Researcher: This site on an ABM domain-containing protein from Actinomycetota is mostly helical and rich in alanine, with a few polar and charged side chains. How does a binder grip a surface with so little to hold? Our starting point is an 86-residue minibinder.

Target: MYARVTVVQGSPDRIEQGIDSFESAVLPAAKSVDGYKAAFLLADRKTGKGIGITLWESEEARRRGAEAVDHARAATIKAMGGRVPPVEDFEVVASDL

Starting binder: SEDEDDRSAIKGYLFAALITAKQANDEELLRKIKALAKSGGDVDSLSAQAKKIVESAKDPKTKKSIAKLFSMLFPDLRELAERAAQ

Structure prediction before any mutation:
């Protein structure tokens, strides 16, 4: 299983806009791709720090997911008051999922 | 760049709206969203067109999703998005 991770400093008062954007834009785009497994948006509401995670069945699914989700990712980061950072790619090497 | 990020964000919301309409099998809604994406004109004209599109959606779940997406593009539609969420 393969992850795309985004770590962003947003604004504490814009977390709800980030949630709205993630649910309405990121999730539909990610779910449209074969090999989609799951997605998460984590936030520290006090600081506005956010972490977006998409999980993929294979590296190839993650690559197609990247193309499908990239615009919605940028939209969500902007909605929560952040600057679009580089994505960090990982293999999931241990999980209880 | 910030200009690239802004254009990318707009594309993200329009793409999500197209996916939502396609998944709902609402061909008229899909056609109207495509027309909005191709439209030229001022912001007030585009916002009014977007409002009519939301109001034309038949399925309540689809209407809620489209209203939310368009409120990200057109802040004037925030109250419409709130009503659609009820």

Modeller: It has to combine close packing with well-placed polar groups, here supplied by its helices 1 and 4. All the structures and binding effects we discuss are computed, not measured. Each candidate is compared with the incumbent, the best design so far.

Researcher: What does A9Q do in helix 1?

Modeller: Predicted binding is much weaker. The alanine rests against target A75, whereas the glutamine candidate has no reliable bound arrangement. The longer side chain may not fit there.

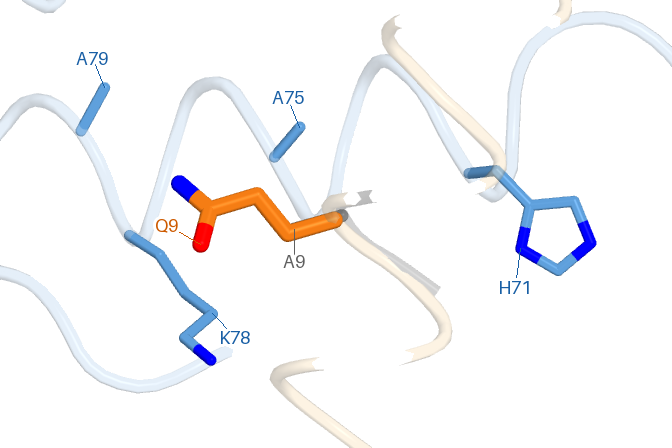
A9Q near target H71, A75, K78 and A79, with the old side chain gray, the new one orange and target residues blue. Here and below, any dashes link polar atoms that lie close in one sampled model; the discussion ignores those that don't recur across predictions.

Researcher: And F15N, in the same helix?

Modeller: It is predicted to be helpful, and this candidate becomes the incumbent. Both the aromatic ring and the small amide only graze target A68, so the contacts do not explain the gain.

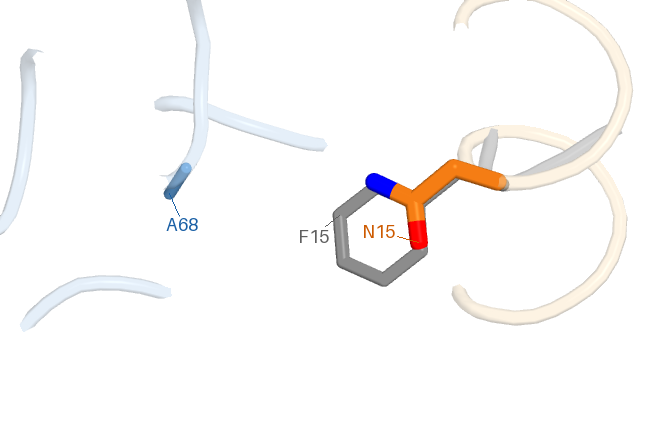
F15N beside target A68.

Researcher: What about F74L in helix 4?

Modeller: Predicted binding is much stronger, so the leucine stays. Neither side chain touches the target consistently. Elsewhere, binder D76 gains a salt bridge to target K78, while binder D5 leaves target V84. The smaller residue may let helix 4 settle differently.

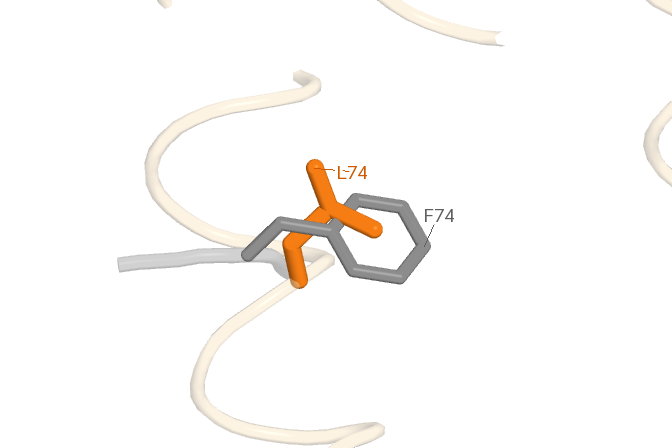
F74L, with no target residue close enough to draw.

Researcher: How does S8H fare in helix 1?

Modeller: It is predicted to be very harmful. The serine donates or accepts a hydrogen bond with target H71; histidine instead lies against target H71 and A74. Extra bulk seems a poor exchange for that compact polar link.

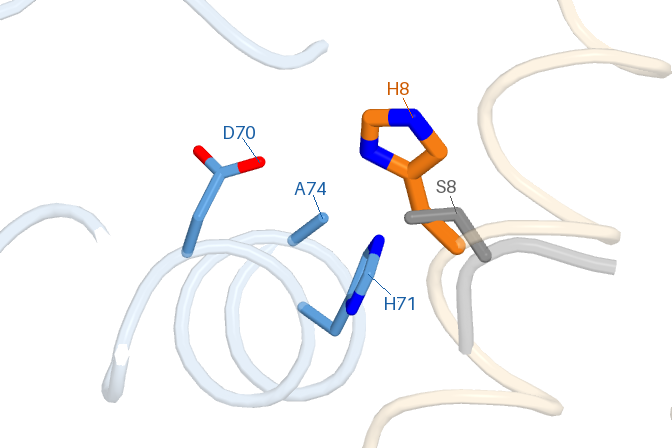
S8H with target D70, H71 and A74.

Researcher: Suppose helix 4 carries K68A.

Modeller: Predicted binding is about the same, and the incumbent stands. The lysine packs and forms a salt bridge with target D20, while alanine merely brushes target S24. That charge pair appears dispensable, perhaps because water competes for it.

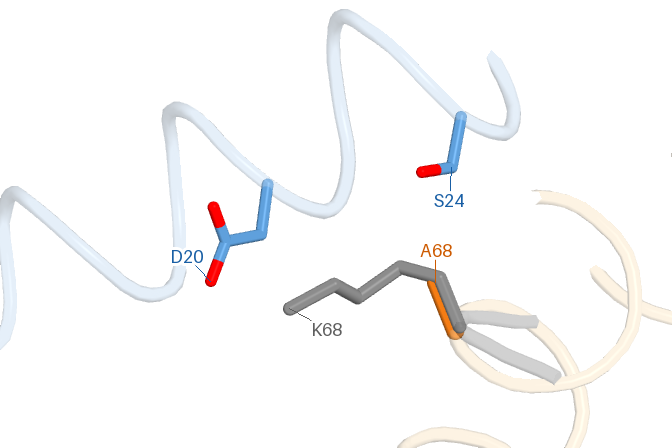
K68A with target D20 and S24.

Researcher: What happens with D6N, in helix 1?

Modeller: The replacement is predicted to be harmless, though it earns no place. The aspartate's salt bridge to target K78 gives way to a hydrogen bond and packing with the same lysine. A neutral polar partner seems sufficient.

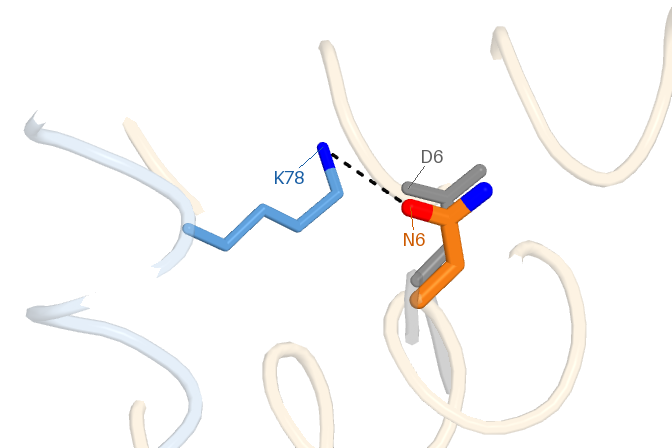
D6N beside target K78.

Researcher: And A16M, further along that helix?

Modeller: Predicted binding becomes much weaker. Alanine sits on target A25, and methionine reaches target P28 as well. However, binder I19 loses target P28 and A29, and binder L69 loses target A25. Despite new contacts around binder D5 and A9, the long side chain probably props this end of the interface apart.

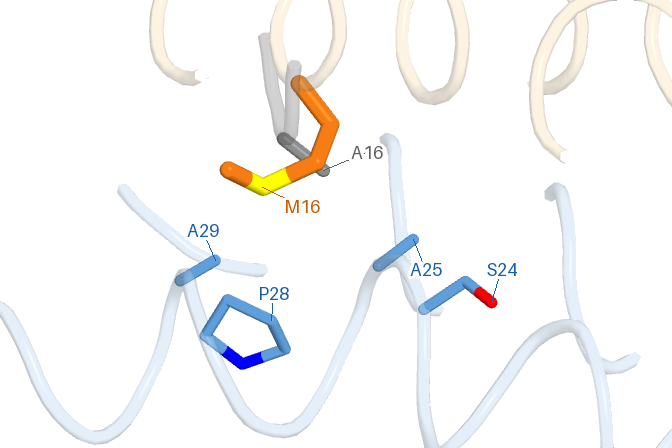
A16M with target S24, A25, P28 and A29.

Researcher: What does position 9 make of A9L?

Modeller: This is predicted to be very harmful. Leucine still meets target A75, but binder D6 and D76 lose their salt bridges to target K78, which pairs with binder D5 instead. Even nonpolar bulk appears to disturb the fit.

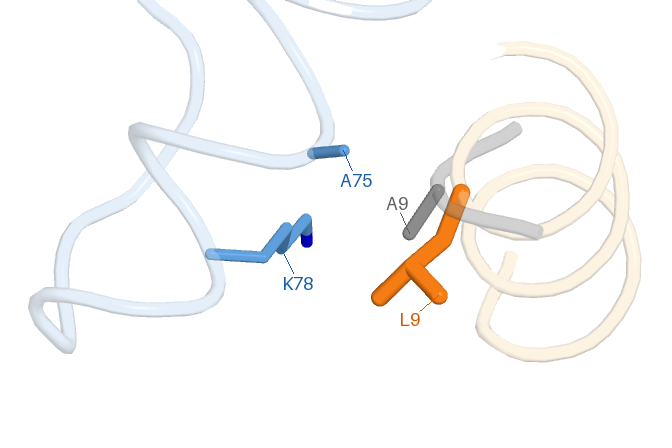
A9L with target A75 and K78.

Researcher: How about K11L, also in helix 1?

Modeller: Predicted binding hardly changes, so the lysine remains. Both side chains lean on target H71, suggesting that this contact uses the hydrocarbon portion and does not need the charge.

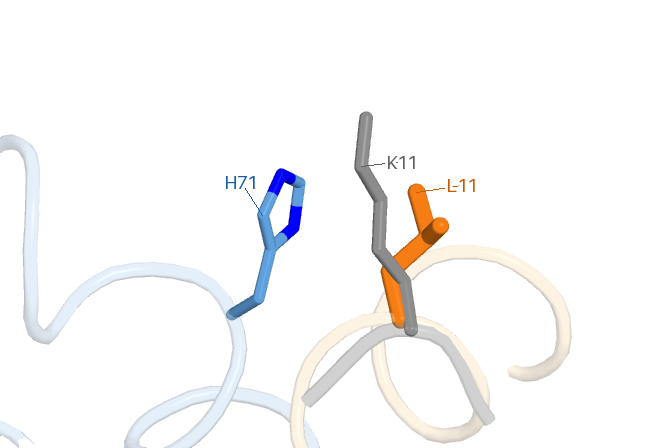
K11L beside target H71.

Researcher: What comes of I19Y on that helix?

Modeller: Predicted binding is weaker. Tyrosine keeps the isoleucine's contacts with target P28 and A29 and adds target S32. The contacts give no clear cause, although a compact aliphatic group may suit this patch better than a ring.

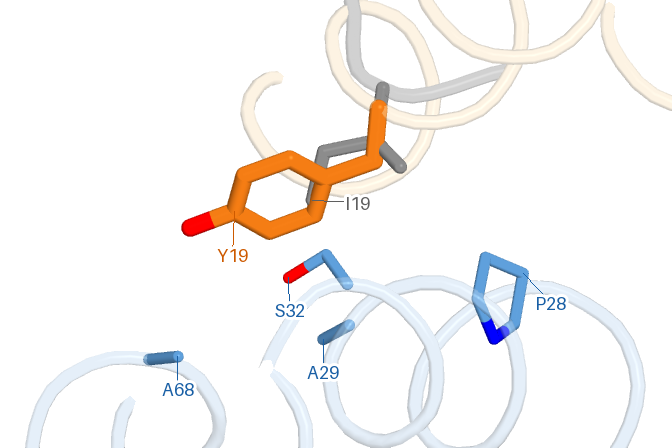
I19Y with target P28, A29, S32 and A68.

Researcher: And an acid at position 9, A9D?

Modeller: It is predicted to be very harmful. Aspartate retains the contact with target A75 and gains packing and a salt bridge with target K78, but binder D76 loses its own bridge to that lysine. The new pair apparently cannot compensate for crowding the alanine's place.

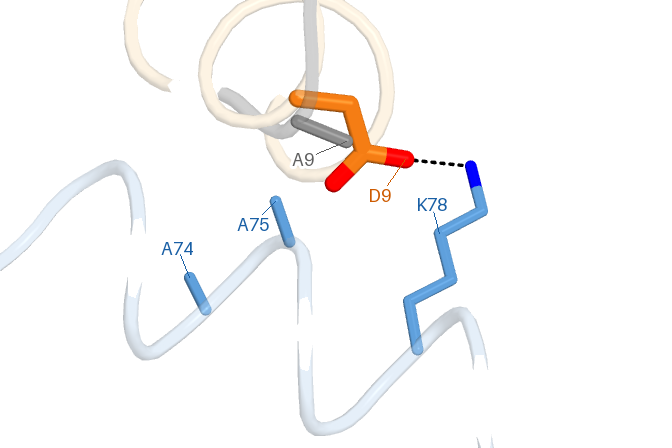
A9D with target A74, A75 and K78.

Researcher: What about D5E, near the start of helix 1?

Modeller: Predicted binding is stronger, giving a new incumbent. The aspartate scarcely reaches target K78. Glutamate lies against target R83 and V84, forming a salt bridge with the arginine and a hydrogen bond to the valine's backbone. One extra methylene seems to bring the carboxylate within reach of this loop.

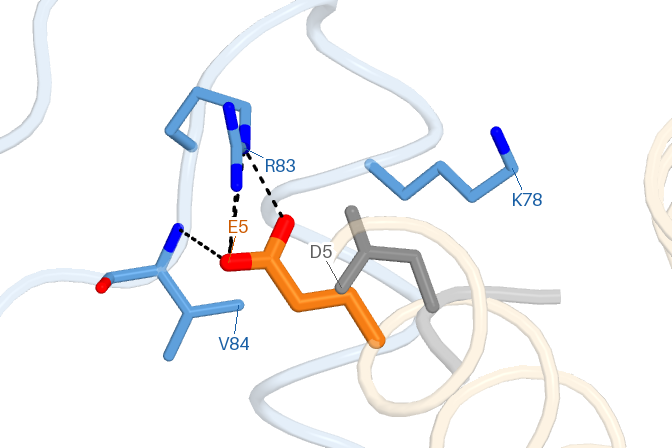
D5E with target K78, R83 and V84.

Researcher: How does a candidate combining E2R, D6K, Y13F and I19R in helix 1 do?

Modeller: Predicted binding is much weaker, and no dependable complex emerges. In the incumbent, binder E2 grazes target R83, binder D6 pairs with target K78, and binder I19 covers target P28 and A29. Binder Y13 packs against target S21, A25 and A75, hydrogen bonding to the serine and the backbone of A75. Charge repulsion, a lost hydroxyl or a charge on a nonpolar patch could each contribute, but none is isolated.

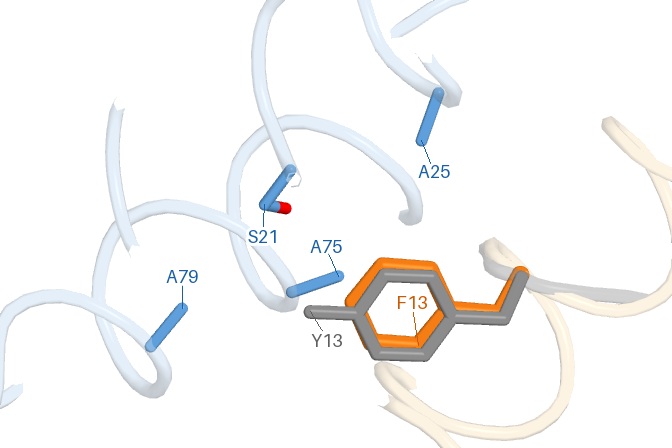
Y13F laid onto the earlier design's pose, with target S21, A25, A75 and A79.

Researcher: And A9Y and Y13I together with L69N and D76E in helix 4?

Modeller: The set is predicted to be very harmful, again without a trustworthy pose. It alters the contacts of binder A9 and Y13 around target A75, binder L69 with target S24 and A25, and binder D76 with target K78. Bulk at position 9 is a plausible suspect, but the blame cannot be assigned.

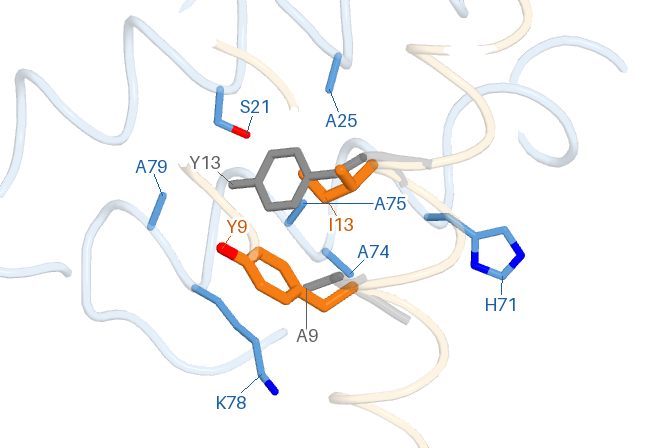
A9Y and Y13I with target S21, A25, H71, A74, A75, K78 and A79.

Researcher: What of I33V in helix 2, A57I in a loop, and S65E and D76F in helix 4?

Modeller: Together they are predicted to be helpful, and all four enter the incumbent. Binder positions 33 and 57 have no lasting target contact before or after, and binder E65 only begins to skim target S24. Phenylalanine gives up the aspartate's salt bridge but still packs against target K78. That lysine now pairs with binder E5, touches binder A9 and loses packing with binder D6. Binder K68 also releases target D20. No single replacement can take the credit.

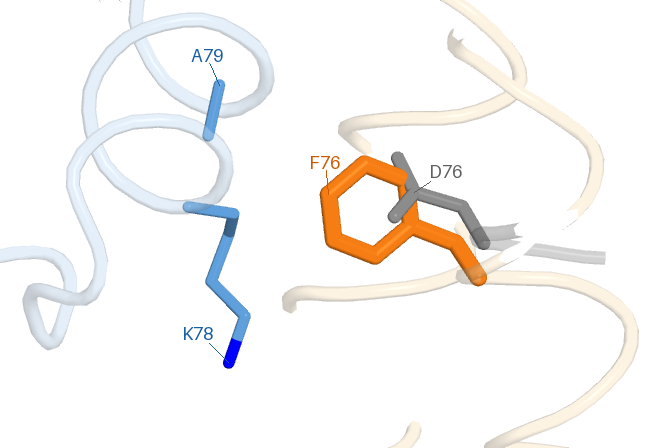
D76F with target K78 and A79.

Researcher: What do S8N, G12H, Y13K and I19W do together in helix 1?

Modeller: Predicted binding is much weaker, with no convincing placement of the binder. Binder G12 lies just at the surface of target A25, H71 and A72, so histidine may lack room. The hydrogen bonds of binder S8 and Y13 and the packing of binder I19 are all at stake too, leaving the cause open.

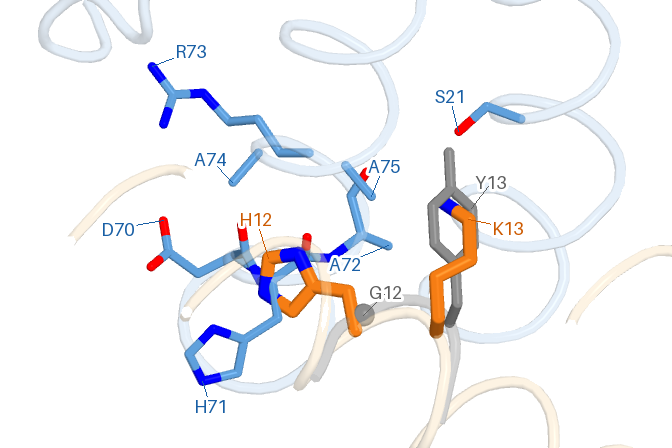
Y13K and G12H laid onto the earlier design's pose, with target S21, D70, H71, A72, R73, A74 and A75.

Researcher: What about Y13L alone?

Modeller: It is predicted to be harmless, without displacing the incumbent. Leucine keeps only the packing against target A75, giving up the tyrosine's hydrogen bonds and its contacts with target S21 and A25. Binder E65 gains a hydrogen bond to target S24, which may compensate. The tyrosine looks less essential than its contacts suggest.

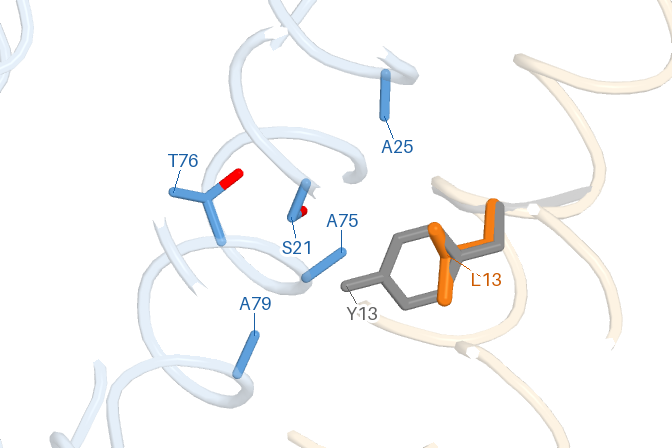
Y13L with target S21, A25, A75, T76 and A79.

Researcher: And A9E?

Modeller: Predicted binding is much weaker. Like alanine, glutamate touches target A75 and K78, but binder E5 loses its packing against target K78 and R83 and its bridge to the arginine. Binder K68 regains target D20. The larger residue probably shifts helix 1, consistent with the other results at this position.

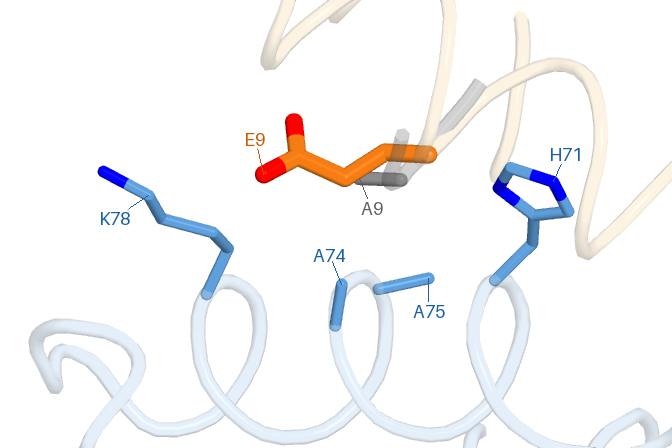
A9E with target H71, A74, A75 and K78.

Researcher: How does K63R in helix 4 fare?

Modeller: Predicted binding is essentially unchanged, and the lysine stays. Neither residue engages the target steadily, and the positive charge is preserved.

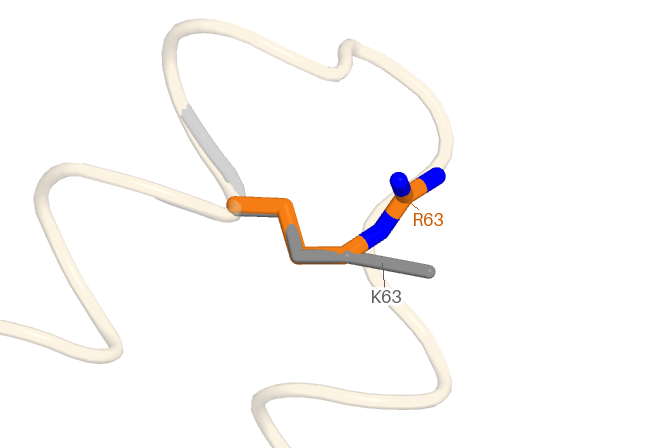
K63R, with no target residue near enough to show.

Researcher: Which design comes out best overall?

Modeller: The one carrying D5E, F15N, I33V, A57I, S65E, F74L and D76F. Its predicted binding is much stronger than the starting binder's, and its interface is modelled with confidence.

Final binder: SEDEEDRSAIKGYLNAALITAKQANDEELLRKVKALAKSGGDVDSLSAQAKKIVESIKDPKTKKEIAKLFSMLLPFLRELAERAAQ

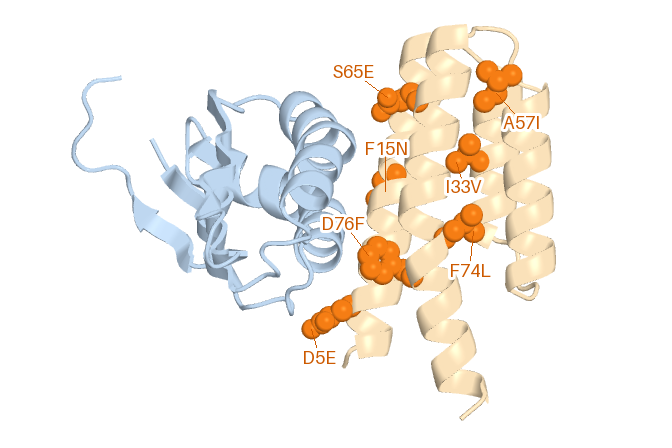
The final complex, with the target pale blue, the binder pale orange and side chains that differ from the start as orange spheres.

Researcher: So what does this target want from a binder?

Modeller: The predictions favor a close-fitting helix 1, with alanine at binder positions 9 and 16 against target A75 and A25, serine at 8 for target H71, and isoleucine at 19 over target P28 and A29. Glutamate at 5 reaches target K78, R83 and the backbone of V84. Binder position 13 accepts tyrosine or leucine, 11 lysine or leucine, and 6 aspartate or asparagine.

On helix 4, binder L69, M72 and F76 cover target S24, D20 and S21, and K78 respectively, though none is tested alone, and a salt bridge to target D20 appears optional. Binder N15 and L74 are favored despite little or no direct contact. Above all, the predictions argue against enlarging binder positions 8, 9 and 16, or putting tyrosine at 19, even when the larger side chain adds contacts.